# Antibody variants against an Asp23 family protein

The target is an Asp23 family protein from Actinomycetes, possibly a single domain of it.

Target sequence: MNSGNADDLRGAHAERIAEAVLGHPCVVRLDGGEHGTVATYLPGRRVTGVRVDPDGVGTAEVCVVLRLLRPVPELVDEIRAGLREVVGDSPVDVTVADVLTPDEPEEPPRTAGDRGELTE

Starting Fv, numbered sequentially along its heavy (H:) and light (L:) chains: VH: QVQLVQSGAEVKKPGASVKVSCKGSGYISTILRSHWVRQAPGQRLEWIGEILASDGDTKYNQKFKGRVTLTVDISASTAYMELSSLRSEDTAVYYCARRSEGGGRLFGIWGQGTLVTVSS VL: DVVMTQSPLSLPVTPGEPASISCRSSQSFESPPSSLFLNWYLQKPGQSPQLLIYGLSIRFSGVPDRFSGSGSGTDFTLKISRVEAEDVGVYYCMQVFQRPYTFGQGTKVEIK

Predicted complex (target, then binder):
Amino acid sequence: MNSGNADDLRGAHAERIAEAVLGHPCVVRLDGGEHGTVATYLPGRRVTGVRVDPDGVGTAEVCVVLRLLRPVPELVDEIRAGLREVVGDSPVDVTVADVLTPDEPEEPPRTAGDRGELTE
Amino acid sequence: QVQLVQSGAEVKKPGASVKVSCKGSGYISTILRSHWVRQAPGQRLEWIGEILASDGDTKYNQKFKGRVTLTVDISASTAYMELSSLRSEDTAVYYCARRSEGGGRLFGIWGQGTLVTVSS
Amino acid sequence: DVVMTQSPLSLPVTPGEPASISCRSSQSFESPPSSLFLNWYLQKPGQSPQLLIYGLSIRFSGVPDRFSGSGSGTDFTLKISRVEAEDVGVYYCMQVFQRPYTFGQGTKVEIK
């Protein structure tokens, strides 16, 4: 898929936001939100957990699952700070869909054959 | 299961260029950001640069600026590193790396490495 | 550039004993999230590096709980509570706070 139209530019922006959010170690994953509505839909793909307005002037939205190594308000502030390189002064809504305890494992992959080193 | 497969070893003369490829395979994943790292014999790992696939944005280690070019072919899930004006001190194993699932600025998936030898 | 300095550079160990590797940065990583941008890698003989710890203290998927990371400011530590024969290789710390990202010199862990 080549860049060069409005969807490509919006997609690139959404992916930059996703990468910036995922750059925080306490972000377990991006999430579609309570109603599955937080996403940027693009031809043949989507960016789950990031919604970017088509006109680029509205508020972007991110939705995350966090590992609770520190209080949620601190984690959210840190995520917002990390986004300034990508969105500058534009506002971003940060929604926390779920939290994990510090030691809770991430959900394993759904592929039936992936059982770790002994079962591969 | 996601794997990164790099192109084979290369022997080059000083002043030449080399282009190393890094193809992803296995479990469905989207290239977001690819990193390149090298290791000269007996030396520490050295970060070369990174490219964001969505818009081709690059960040280079200043040590290599002007000699390195990173590109991505999204449809082929392949990243490329080209290093020009080769010198004997560029003899090294060159690795590509991509993030895996999870948060943080991490290189969870590595290619097998490509030995580039620069000699007479 | 942030310079990362590891010690010791060579660490002979006896299986079953603890081991500890130090990593110091030339800049202080003062507050979260910046203080969390430290990773640890193991490069086993003949292999690519593999991620052990990211975010200062978070074990990567599949990494045994005998590995732990900690630190603050300029001083960071990787601990192996009980070394096993499979743990031999070169351990690197890596800062990902600011570009260019930089690695320590490596600590070669080998069976005594």

All structures and effects on binding described here are computed, and none has been tested by experiment.

## Trial 1: H:L32D

What happens when a CDR-H1 leucine becomes aspartate?

The variant scores above the start and becomes the running best. Neither side chain holds a steady target contact, while L:L36 moves from target P25 to R70, replacing L:P32 there. These contacts leave the gain unexplained.

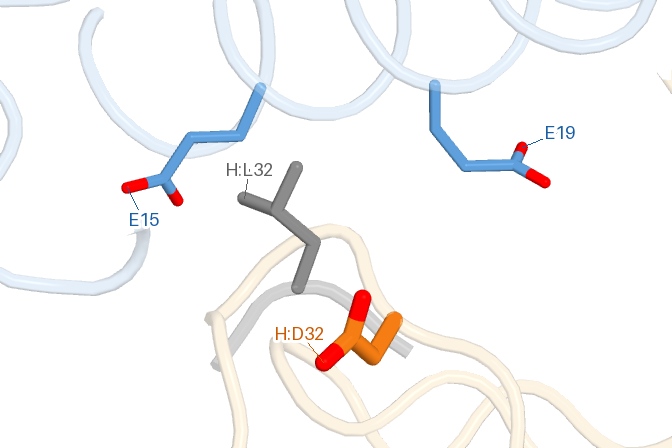
H:L32D near target E15 and E19, with the old side chain gray, the new one orange and target residues blue. Only one of the repeated predictions is pictured each time, with dashes for its possible hydrogen bonds; only those that persist from model to model count as bonds in the text.

## Trial 2: H:I31H + L:Y54K

How does a CDR-H1 histidine fare alongside a framework lysine?

The pair scores about level with the running best and is dropped. H:H31 keeps isoleucine's packing against target A18 but hydrogen-bonds to E15 instead of packing there. L:K54 replaces tyrosine's hydrogen bond to target E106 with a salt bridge. The new polar contacts may merely compensate for those surrendered.

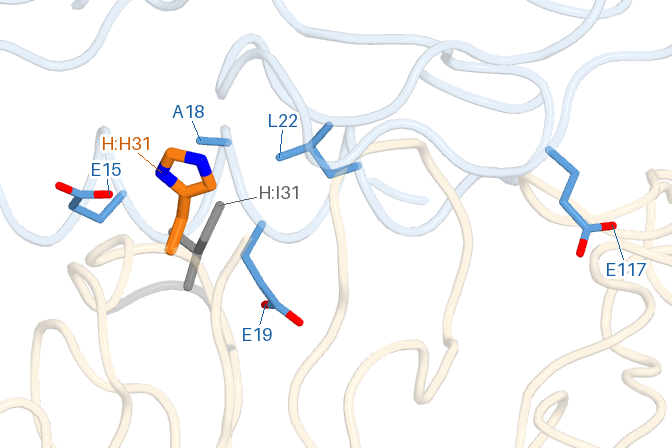
H:I31H with target E15, A18, E19, L22 and E117.

## Trial 3: H:Y27H

Does a smaller ring in CDR-H1 matter?

The prediction hardly moves, so tyrosine stays. It only grazes target L118, and histidine finds no steady partner, suggesting there is little to lose.

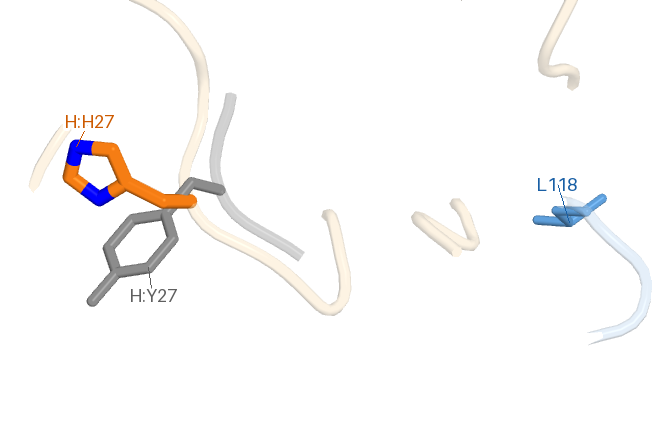
H:Y27H beside target L118.

## Trial 4: H:G102L + L:P33I

What do branched hydrophobic side chains do in CDR-H3 and CDR-L1?

Together they underperform in silico and are discarded. Where the old residues only brush the target, H:L102 packs against its E106 and L:I33 against its H24 and P25. However, the pose shifts: H:G103 switches its backbone hydrogen bond from target V27 to V28, and H:G104 loses its bond to target H24. This rearrangement may outweigh the added packing, though neither substitution can be blamed alone.

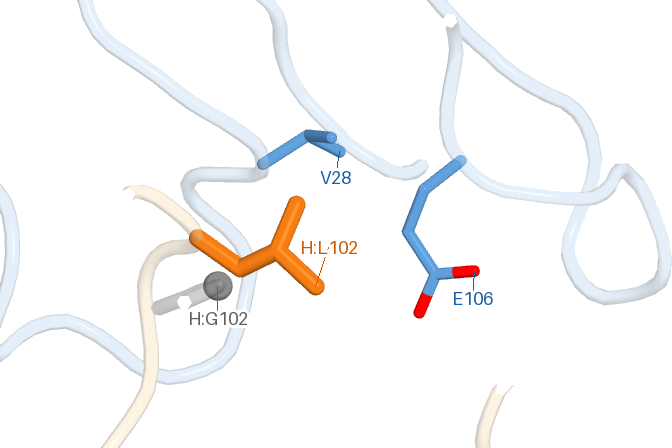
H:G102L with target V28 and E106.

## Trial 5: L:F37L

How does leucine compare with this CDR-L1 phenylalanine?

The two score about the same, and phenylalanine is retained. Although the pose shifts, both rest against target P25, so this nonpolar contact apparently needs no aromatic ring.

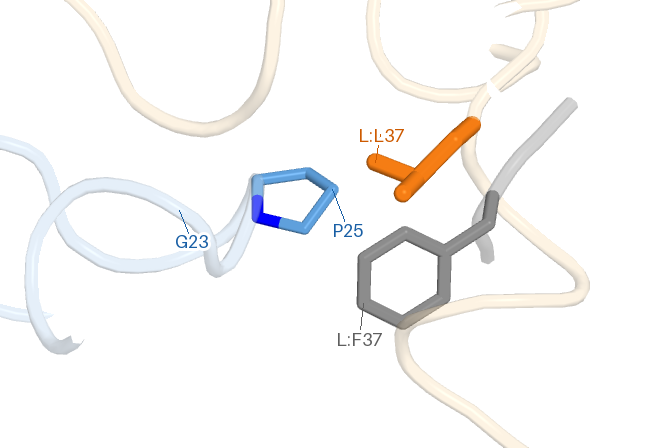
L:F37L near target G23 and P25.

## Trial 6: H:L52F + L:E30P

What follows from phenylalanine in CDR-H2 plus proline in CDR-L1?

The combination is computed to be favorable and becomes the running best. H:L52 packs against target E19, whereas H:F52 covers R16 as well, plausibly because its broad ring can lie along both side chains. Neither L:E30 nor L:P30 steadily touches the target. Elsewhere, H:R105 gains a salt bridge to target E106, and H:G104 loses its backbone bond to target H24. This trial alone cannot divide the credit.

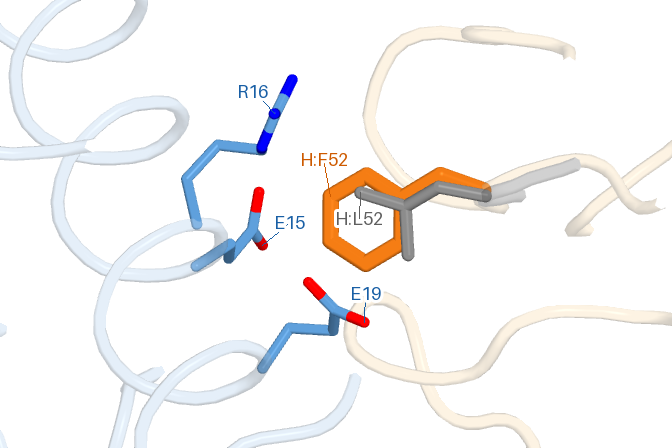
H:L52F with target E15, R16 and E19.

## Trial 7: H:G104L

What if this CDR-H3 glycine becomes leucine?

The variant scores far below the running best, so glycine stays. Leucine packs against target P25, but the position's backbone hydrogen bond to target L22 disappears. So do the bond from H:G103 to target V27 and the packing of L:Y54 against target P25. Glycine's small size and flexibility probably let the backbones approach closely enough to pair.

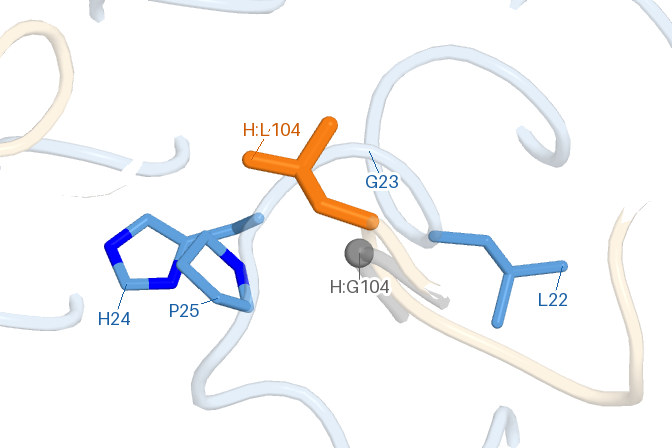
H:G104L beside target L22, G23, H24 and P25.

## Trial 8: H:F52L

What happens if leucine returns to CDR-H2 while L:P30 remains?

The reversion underperforms in silico, and phenylalanine is kept. Leucine still reaches target R16 and E19, but H:R99 loses its packing against target L22, and H:R105 its salt bridge to target E106. This isolates a benefit from the ring, perhaps through fuller packing that helps seat the neighboring loop.

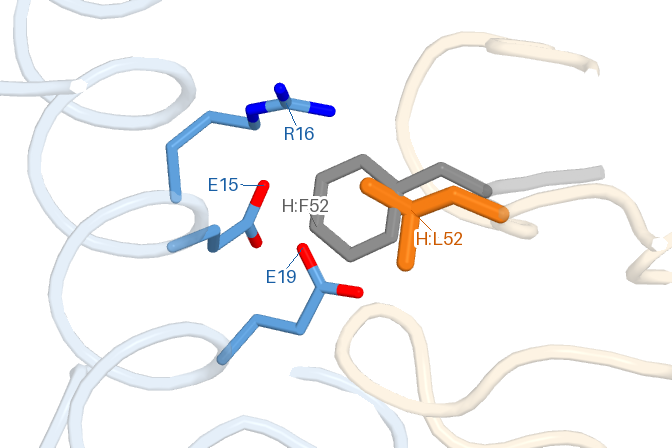
H:F52L with target E15, R16 and E19.

## Trial 9: H:G102H

How does histidine fare in place of this CDR-H3 glycine?

It is computed to be unfavorable and is dropped. Histidine skims more of the target than glycine without settling anywhere, while H:R99 loses its packing against target L22. As in trial 4, the bond between H:G103 and target V27 breaks, suggesting that bulk here disturbs backbone pairing.

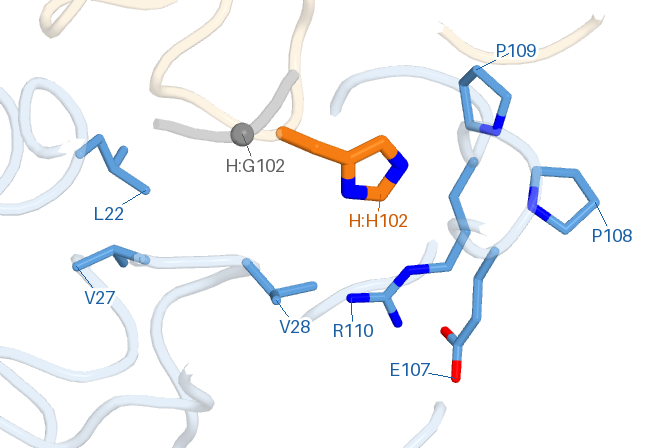
H:G102H among target L22, V27, V28 and E107 through R110.

## Trial 10: H:T30R

What does exchanging a CDR-H1 threonine for arginine do?

Arginine outperforms threonine in silico and joins the running best. Both pack against target E15, but threonine's hydrogen bond to it gives way to a salt bridge. Arginine also packs against target R45. The attraction and added packing seem to outweigh having that like charge nearby.

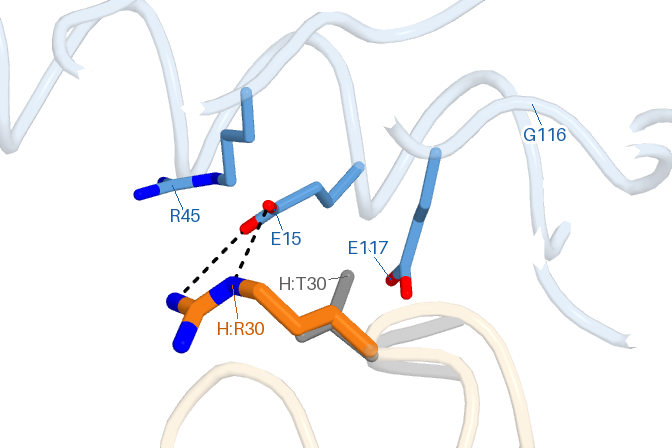
H:T30R with target E15, R45, G116 and E117.

## Trial 11: H:L106Y

Does replacing a CDR-H3 leucine with tyrosine change anything?

The result is essentially a tie, and leucine remains. Neither residue steadily engages the target. H:I31 gains packing against target L22 and H:G104 regains its bond to target H24, possibly offsetting the lost salt bridge between H:R105 and target E106.

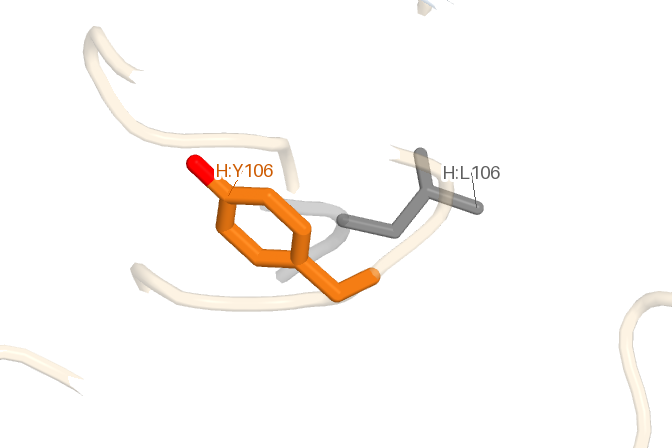
H:L106Y, with no target residue close enough to draw.

## Trial 12: H:R30T + H:D32H

How does CDR-H1 respond to restoring threonine and introducing histidine?

This pair scores below the running best and is set aside. H:T30 offers target E15 a hydrogen bond in place of the salt bridge. In the running best, H:D32 now forms a salt bridge with target R115, which histidine does not maintain. Undoing trial 10 could account for the decline, so histidine's share is unknown.

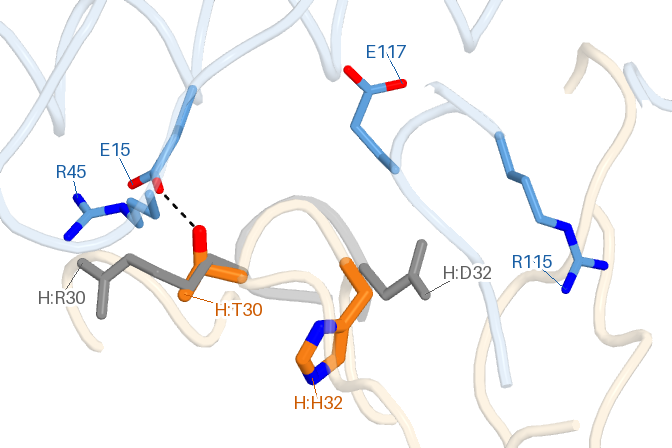
H:R30T + H:D32H with target E15, R45, R115 and E117.

## Trial 13: H:D32E

Does the length of this acidic CDR-H1 side chain matter?

Glutamate is computed to be roughly neutral, and aspartate stays. The salt bridge to target R115 disappears without evident cost, so it seems dispensable. Negative charge may matter more here than a particular contact.

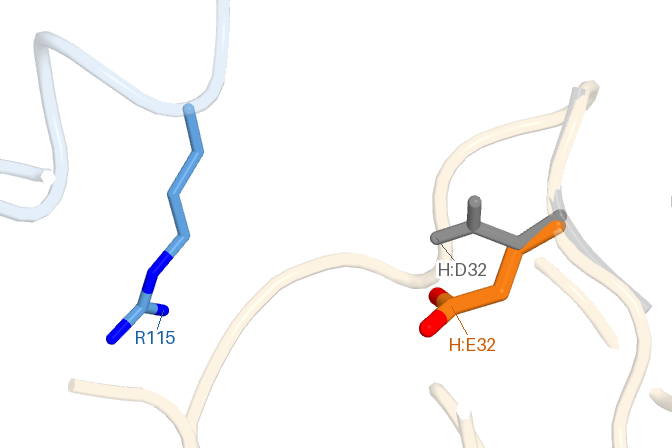
H:D32E near target R115.

## Trial 14: H:F52L + H:E101L

What comes of placing leucines in both CDR-H2 and CDR-H3?

The variant underperforms in silico and is not carried forward. H:L52 still packs against target R16 and E19. H:E101 holds target R110 through packing, a salt bridge and a hydrogen bond to its backbone, whereas the nonpolar H:L101 scarcely reaches it. Because H:F52L alone is unfavorable in trial 8, any cost of losing glutamate remains uncertain.

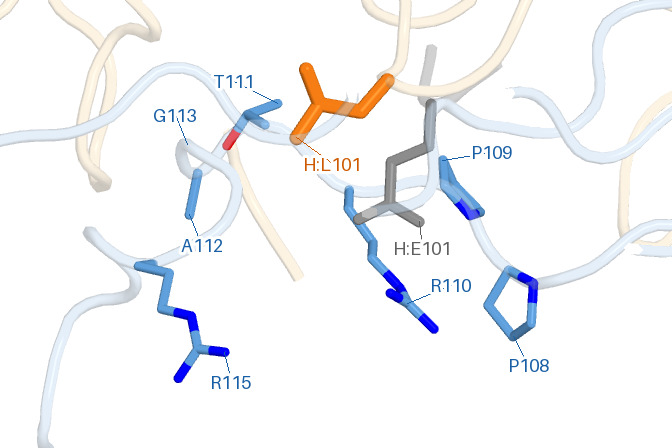
H:E101L with target P108 through G113 and R115.

## Trial 15: H:I28M

How does methionine compare with this CDR-H1 isoleucine?

It scores on a par with the running best, which stands. Neither side chain has a lasting target contact, which fits the unchanged prediction.

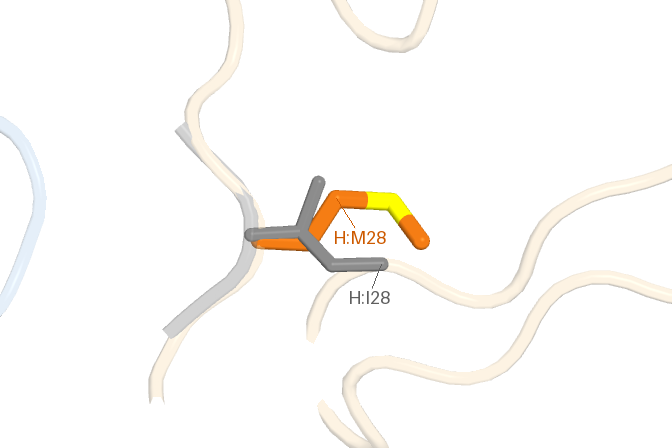
H:I28M, with no target residue near enough to show.

## The overall best design

The design from trial 10 carries H:T30R + H:L32D + H:L52F + L:E30P. It scores far above the start, and its interface is predicted with confidence.

Final sequence: VH: QVQLVQSGAEVKKPGASVKVSCKGSGYISRIDRSHWVRQAPGQRLEWIGEIFASDGDTKYNQKFKGRVTLTVDISASTAYMELSSLRSEDTAVYYCARRSEGGGRLFGIWGQGTLVTVSS VL: DVVMTQSPLSLPVTPGEPASISCRSSQSFPSPPSSLFLNWYLQKPGQSPQLLIYGLSIRFSGVPDRFSGSGSGTDFTLKISRVEAEDVGVYYCMQVFQRPYTFGQGTKVEIK

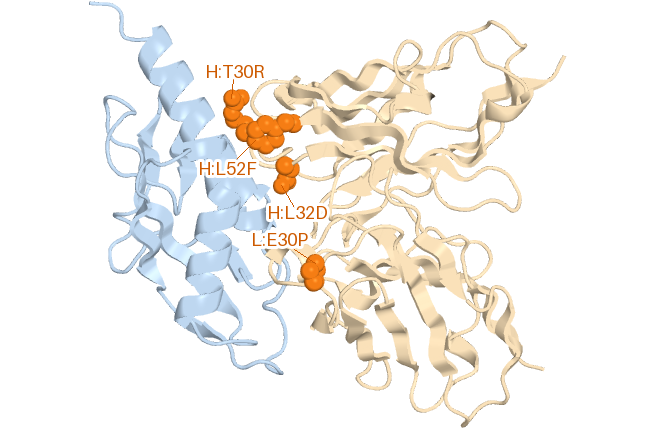
The final complex, with the target pale blue, the binder pale orange and side chains that differ from the start as orange spheres.

## What this target wants from a binder

Along the target's E15–E19 helical stretch, the predictions favor complementary charge and broad packing: arginine at H:30 against E15, and phenylalanine at H:52 across R16 and E19. Modeled salt bridges also join H:R33 to target E19, H:D55 and H:D57 to target R16, and H:E101 to target R110, though no trial isolates their value. Either acidic residue suits H:32.

In CDR-H3, the predictions favor glycines at H:102 and H:104, which appear to let H:G103 and H:G104 pair with the backbone of target V27 and L22. Around target P25, the light chain supplies nonpolar packing through L:L36, L:F37, L:Y54 and L:I58, with leucine also tolerated at L:37.

The main things to avoid are bulk at H:102 and especially H:104, and a return to leucine at H:52. Added side-chain contact is predicted to be a poor trade when it disrupts the backbone pairing of CDR-H3.